The target is a glycoside hydrolase family 88 protein from Micromonospora chalcea.

Target sequence: MYAARWDEDRGELDRPGPWGTGNGWVVAGIARALRLAPEWPGPLRAELAGHAEEVLTACLAYRGADGLFPDVLDDPAAFREANTAQLLGYAALTGVADGWLPRSWYDVGADLLAAAGRRVDGYGRVTGVSGAPDFAAPGISPEAQACHLLGHAALRSAQDSLSPG

Starting minibinder: MSELEEYAEVAAEIGEKYGSEEGFLVAAAYHILSFIKDKKLKEKVLELFMKELEKVLDEEDKEKVKEIFEKVLKKR

Predicted complex (target, then binder):
Amino acid sequence: MYAARWDEDRGELDRPGPWGTGNGWVVAGIARALRLAPEWPGPLRAELAGHAEEVLTACLAYRGADGLFPDVLDDPAAFREANTAQLLGYAALTGVADGWLPRSWYDVGADLLAAAGRRVDGYGRVTGVSGAPDFAAPGISPEAQACHLLGHAALRSAQDSLSPG
Amino acid sequence: MSELEEYAEVAAEIGEKYGSEEGFLVAAAYHILSFIKDKKLKEKVLELFMKELEKVLDEEDKEKVKEIFEKVLKKR
């Protein structure tokens, strides 16, 4: 897991402790890079895939009964943050679709998206997400809306990859 | 304004103007540059994502995104 972002202006970590969405963005970014660069050498691709699976596994240890994660993963008192589930779900489903994660990650990824889907309000907004301006309280964010769309696209890709034909 | 807030503003602006894919790339690149320590890997991923963004971003937005990422990469 990765520590929170360093705040140079304060000389301290911006979000102390392992930030859920920060780890999610790193893993989702690795998944996207692997998709965009199929021509990268096999050993490099395997190293990245291994790292992504390692971070996914570590984050999952903090998944609660609601299928979601605390905003700070090792702080059970932190609010239940929904975008971490979408980012990890995106990465898991993309890894299944692209063949660098075992098929067992499909159900994990699908369940993560379903958990976040229970936080979608009557306007289609994903609620309870960390975002601007304060990042430390639950709210709404454009990033979470993008992750909602991209997560469900990854779900369709993984479903297609597992289907005959 | 903190570095995190600056990035979030740029990522949101790119996402609104160009779409979810572009906003996603900006956000993912920022976090990879911030949290992954392997400099060669960070530079490789940055180059990859900037190549994709440059296909659609206008010159002003390219420069804005480059400035944010270079600031973060230089500090790490």

Every structure and outcome here is a computed prediction, and none has been measured.

## Variant 1

What does A8L/I32M/F49H/E52R do to the starting binder?

It brings a large predicted loss, so the start remains the parent sequence. Binder F49, in helix 3, lies against target G29, R32, A33 and L36, whereas the more polar histidine only grazes the last two. Losing that hydrophobic cover may outweigh the added reach of binder M32 to target I30 and A33. The other substitutions keep their partners.

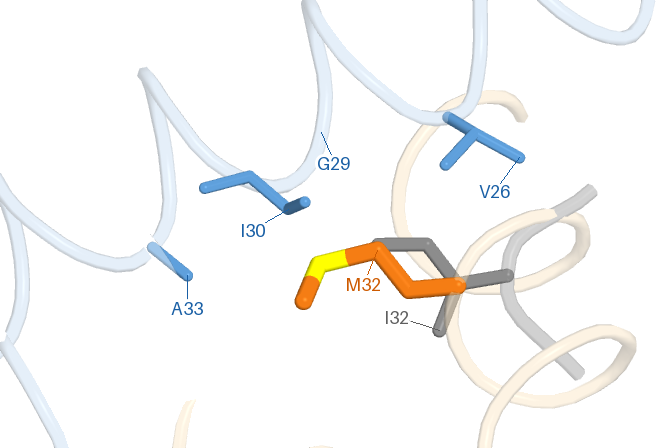
I32M beside target V26, G29, I30 and A33, with the old side chain gray, the new one orange and target residues blue. Dashes in these pictures mark polar contacts in a single prediction; the text follows the consensus of the predictions, so the two can differ.

## Variant 2

How does G15L/I36L fare?

It is predicted to improve binding and becomes the parent sequence. Binder G15 has no stable target contact, while leucine reaches target P142 and E143 and may also steady helix 1. In the binder's loop, residue 36 trades target Y2 and V26 for H51. Either substitution could account for the gain.

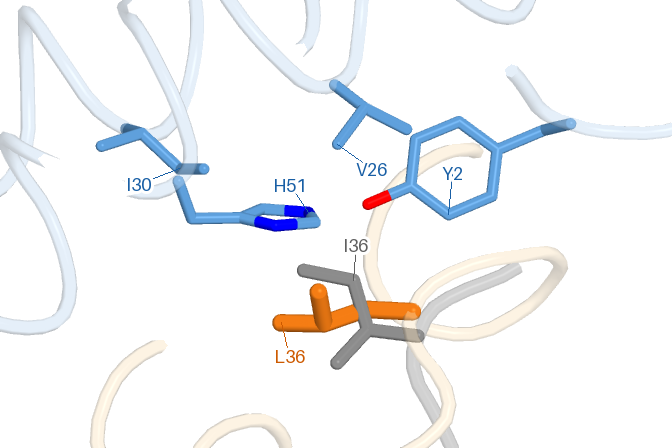
I36L with target Y2, V26, I30 and H51.

## Variant 3

What follows from E21L/I32L/F35L/K44I?

The variant ranks far worse than the parent sequence. E21L removes a salt bridge to target R32. Binder F35 spreads across target Y2, A3, A4, W19, G22 and V26, but leucine meets only W6. The binder shifts, bringing its residue 32 to target L48 and H51, while binder I44 just brushes target L44. The salt bridge and aromatic ring may both help hold it in place.

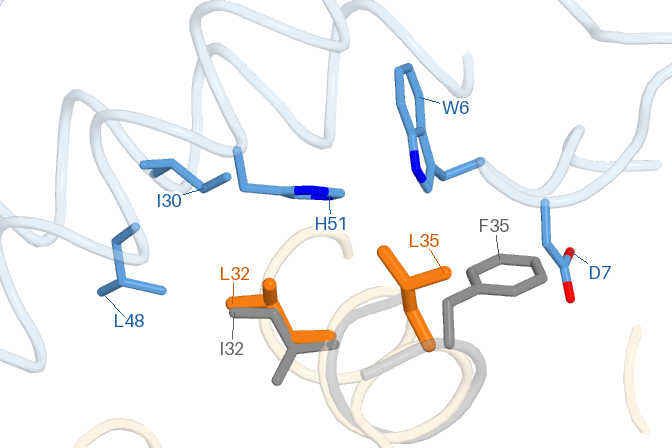
F35L and I32L near target W6, D7, I30, L48 and H51, with the old binder laid onto the new pose.

## Variant 4

What is the effect of H31F/F49K?

The pair is predicted to impair binding severely. In the parent sequence, binder H31 rests against target W25, and binder F49 covers the helix bearing target R32. The variant cannot be placed reliably, so its contacts are unknown. Lysine near that arginine could be repelled, and phenylalanine lacks histidine's hydrogen-bonding atoms.

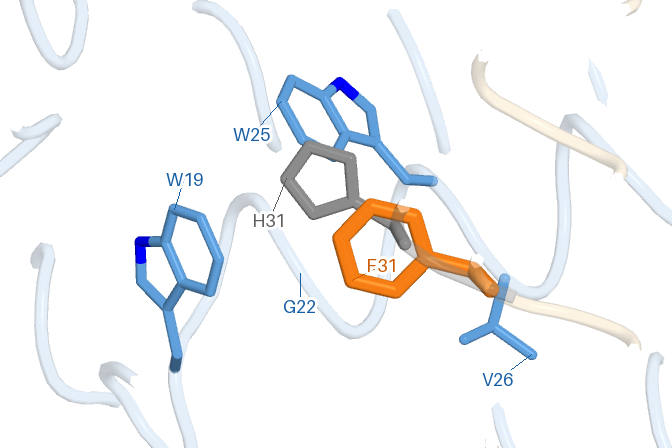
H31F with target W19, G22, W25 and V26.

## Variant 5

Where does E3L/L25K/A28S/L36F rank?

Far worse than the parent sequence. Binder residue 3 loses a backbone hydrogen bond to target E8, though also an unfavorable pairing of like charges. L25K puts a positive charge where leucine skims target R32, a possible source of repulsion. Binder S28 keeps target W25, and binder F36 adds target V26, I30 and L48, so broader contact at one position does not guarantee a gain.

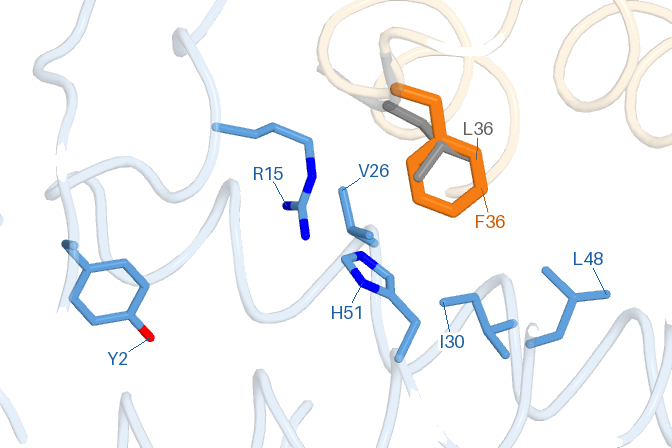
L36F among target Y2, R15, V26, I30, L48 and H51.

## Variant 6

What happens with Y7K/H31M?

The predicted loss is large. Binder Y7 hydrogen-bonds to target E143, but lysine finds no lasting partner despite its complementary charge, and binder L15 also loses E143. Binder M31 keeps target W25 and adds W19. The cost may lie in the missing hydrogen bond, the missing histidine ring or both.

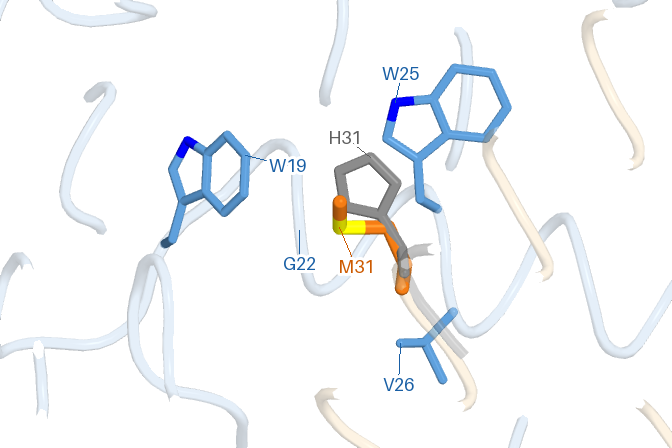
H31M beside target W19, G22, W25 and V26.

## Variant 7

How does L4Y/F49Y compare with the parent sequence?

It ranks about the same and is not kept. Binder residue 4 stays on target F135 and exchanges R5 for W19. Binder Y49 retains target R32 and A33, gives up target L36 and hydrogen-bonds to the backbone of G29. A large aromatic ring appears acceptable at both positions.

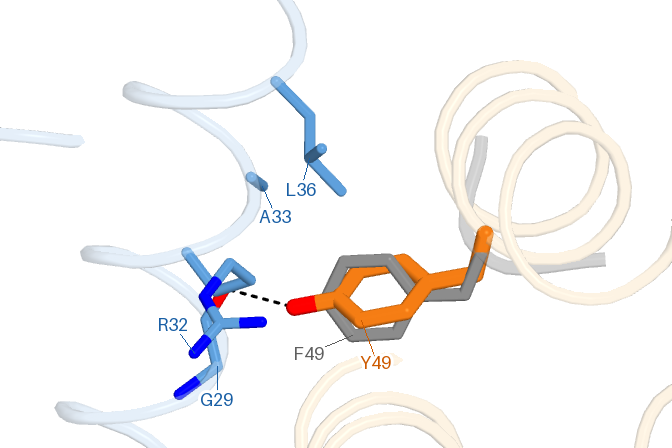
F49Y with target G29, R32, A33 and L36.

## Variant 8

What comes of H31N/L41Q?

These substitutions are predicted to be very harmful. Beforehand, binder H31 touches target W25 and binder L41 touches target L48; afterward, no dependable binding arrangement emerges. Asparagine remains polar but has no ring to lay against tryptophan, and glutamine offers less hydrophobic surface than leucine. This variant alone cannot separate those explanations.

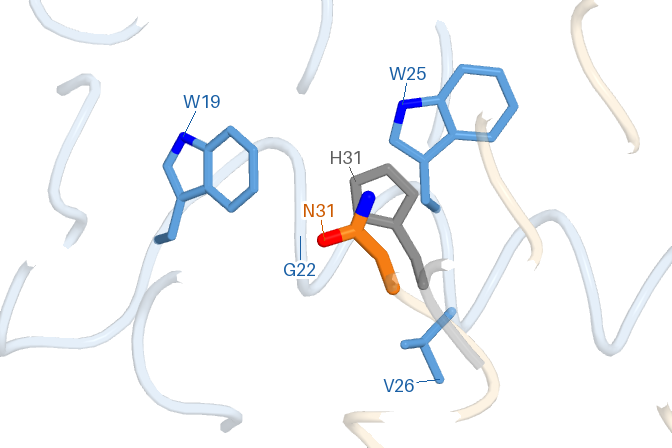
H31N near target W19, G22, W25 and V26, with the variant laid onto the earlier design's pose.

## Variant 9

And what of I32L/L41Q?

It is predicted to be harmless but no better, so the parent sequence stays. Binder residue 32 remains over target G29 and swaps V26 for I30. Binder Q41 leaves target L48 for L44 and a hydrogen bond to E47. Since L41Q is tolerated here, H31N is the likelier cause of the preceding loss.

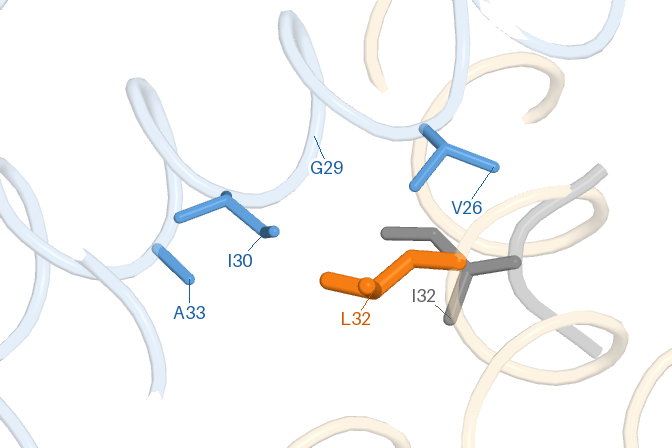
I32L with target V26, G29, I30 and A33.

## Variant 10

What does E21D/A27K/F35M/K44N change?

Predicted binding is essentially unchanged, and nothing is carried forward. The shorter binder D21 loses the salt bridge to target R32, while binder K27 forms one with target E143, perhaps in compensation. Binder M35 still reaches target Y2, G22 and V26, and binder N44 keeps target W40 and L44.

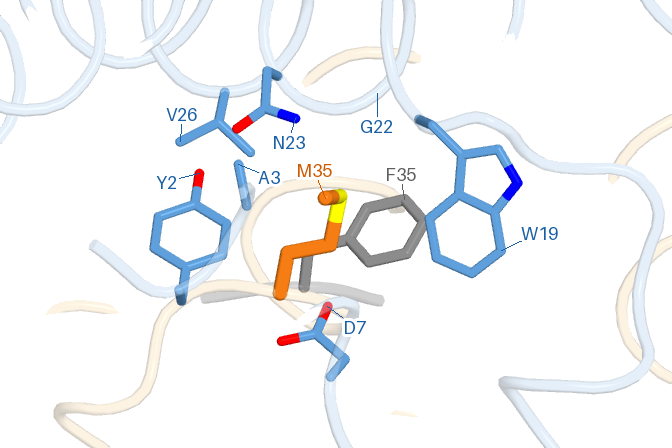
F35M among target Y2, A3, D7, W19, G22, N23 and V26.

## Variant 11

How does the binder respond to S20R/L48H?

With a large predicted loss. The small binder S20 sits against target A146, and binder L48 fills a hydrophobic patch of target A33, L36, A37 and W40. The variant's placement is too uncertain to give contacts. Arginine may be too bulky for the first site, or histidine too polar for the second.

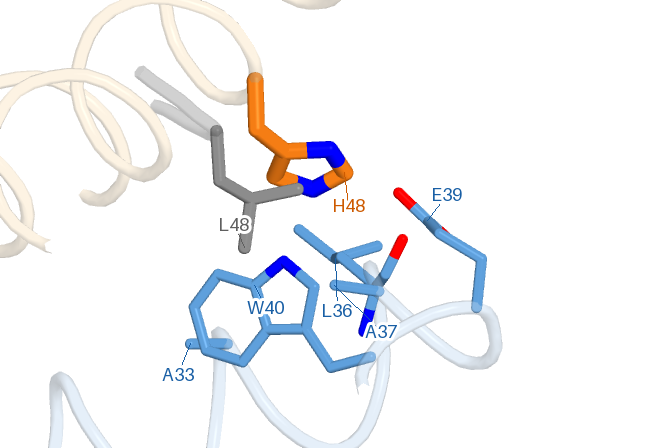
L48H with target A33, L36, A37, E39 and W40.

## Variant 12

What results from L4F/A28S/I32L/S34M?

A predicted gain, and all four substitutions join the parent sequence. Binder F4 keeps target R5 and F135 and adds W19, placing a ring among aromatic neighbors. Binder M34 reaches target Y2 where serine has no stable contact, and binder H31 now hydrogen-bonds to that tyrosine. Binder S28 stays on target W25, while binder L32 meets target G29 and I30. The new aromatic contacts plausibly help, though no substitution is tested alone.

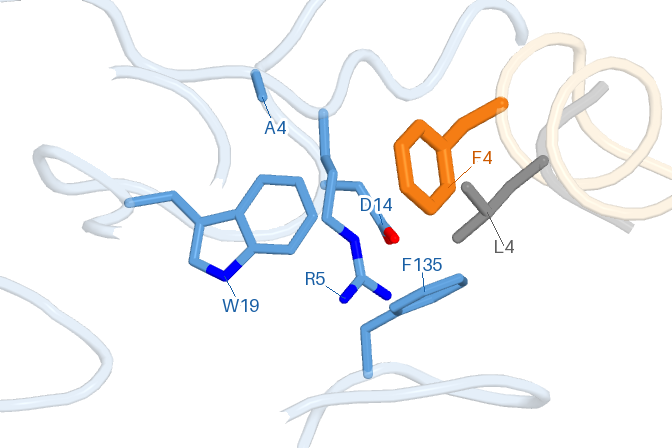
L4F with target A4, R5, D14, W19 and F135.

## Variant 13

Where does E21R/F24Y stand?

It ranks worse than the new parent sequence. E21R replaces the salt bridge to target R32 with neighboring positive charges. Binder Y24 gains hydrogen bonds to the backbone of target E143, A146 and C147, but leaves target A28, R32 and Y90. Repulsion or the displaced ring may cost more than those bonds return.

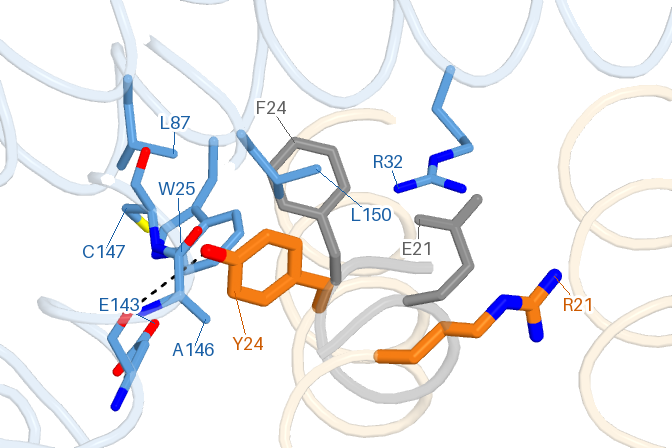
F24Y and E21R with target W25, R32, L87, E143, A146, C147 and L150.

## Variant 14

What does L15I/F24Y/H31S/K64E do?

It is predicted to impair binding greatly. Binder I15 and Y24 preserve most earlier contacts, and binder residue 64 has no steady target partner either way. Binder S31, however, keeps only target W25, losing W19 and the hydrogen bond to Y2, and binder M34 loses Y2 too. That makes H31S the leading suspect.

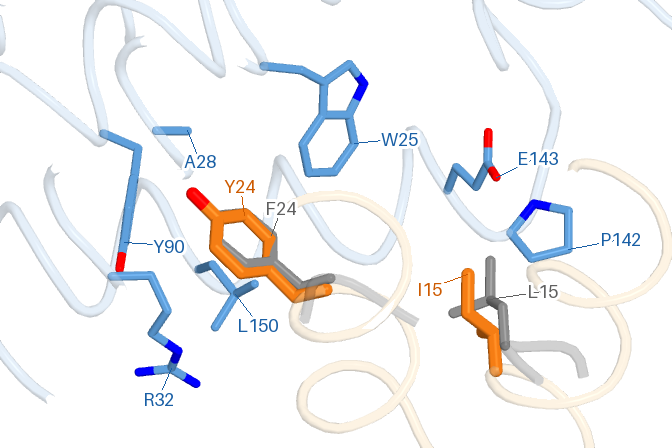
F24Y and L15I with target W25, A28, R32, Y90, P142, E143 and L150.

## Variant 15

How does A12D/E21Q/L25Y/L32A turn out?

It is predicted to be harmful and is set aside. Binder D12 brings a negative charge near target E143, E21Q removes the salt bridge to target R32, and the small binder A32 no longer reaches target I30. Binder Y25 stays against R32. Any of the other three changes could reasonably contribute.

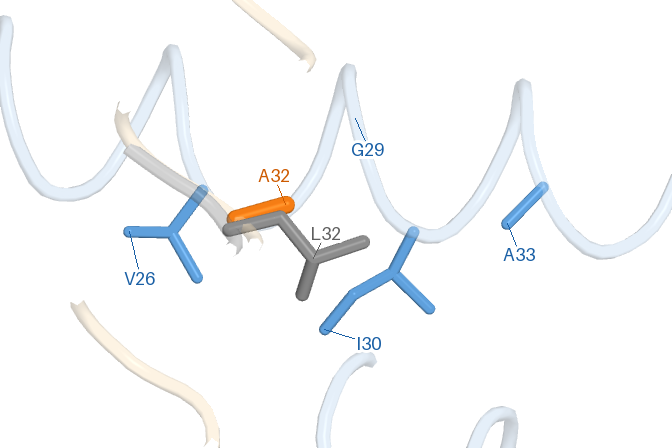
L32A beside target V26, G29, I30 and A33.

## The resulting design

Which sequence ranks best overall?

Variant 12, which carries L4F/G15L/A28S/I32L/S34M/I36L and is predicted to bind better than the start.

Final sequence: MSEFEEYAEVAAEILEKYGSEEGFLVASAYHLLMFLKDKKLKEKVLELFMKELEKVLDEEDKEKVKEIFEKVLKKR

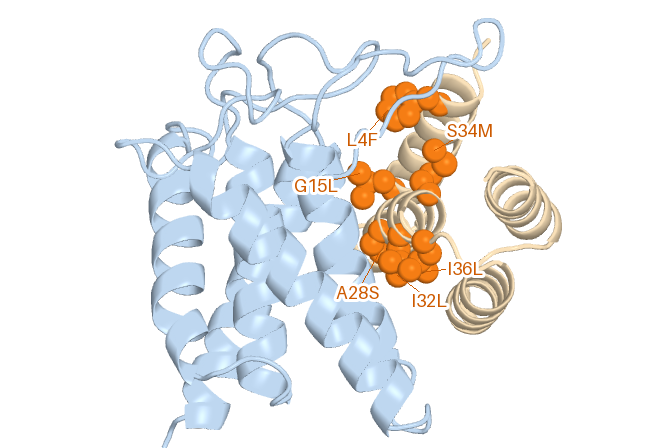
The final complex, with the target pale blue, the binder pale orange and side chains that differ from the start as orange spheres.

What does this target want from a binder?

The predictions favor a broad hydrophobic face with a few well-placed polar groups. In binder helix 2, that means F24 and H31 against target W25, leucine or isoleucine at 32 over target G29, and M34 and F35 by target Y2. Helix 1 contributes F4 by target W19 and F135, and L15 by target P142 and E143. In helix 3, binder L48 and a large aromatic at 49 cover the patch around target A33. Binder E21 complements target R32.

Because substitutions always come in groups, these preferences are inferred. The predictions argue against placing like charges beside target R32 or E143, and against histidine at binder 48 or histidine or lysine at 49. Most consistently, they favor keeping binder H31, since every variant replacing it shows a large predicted loss.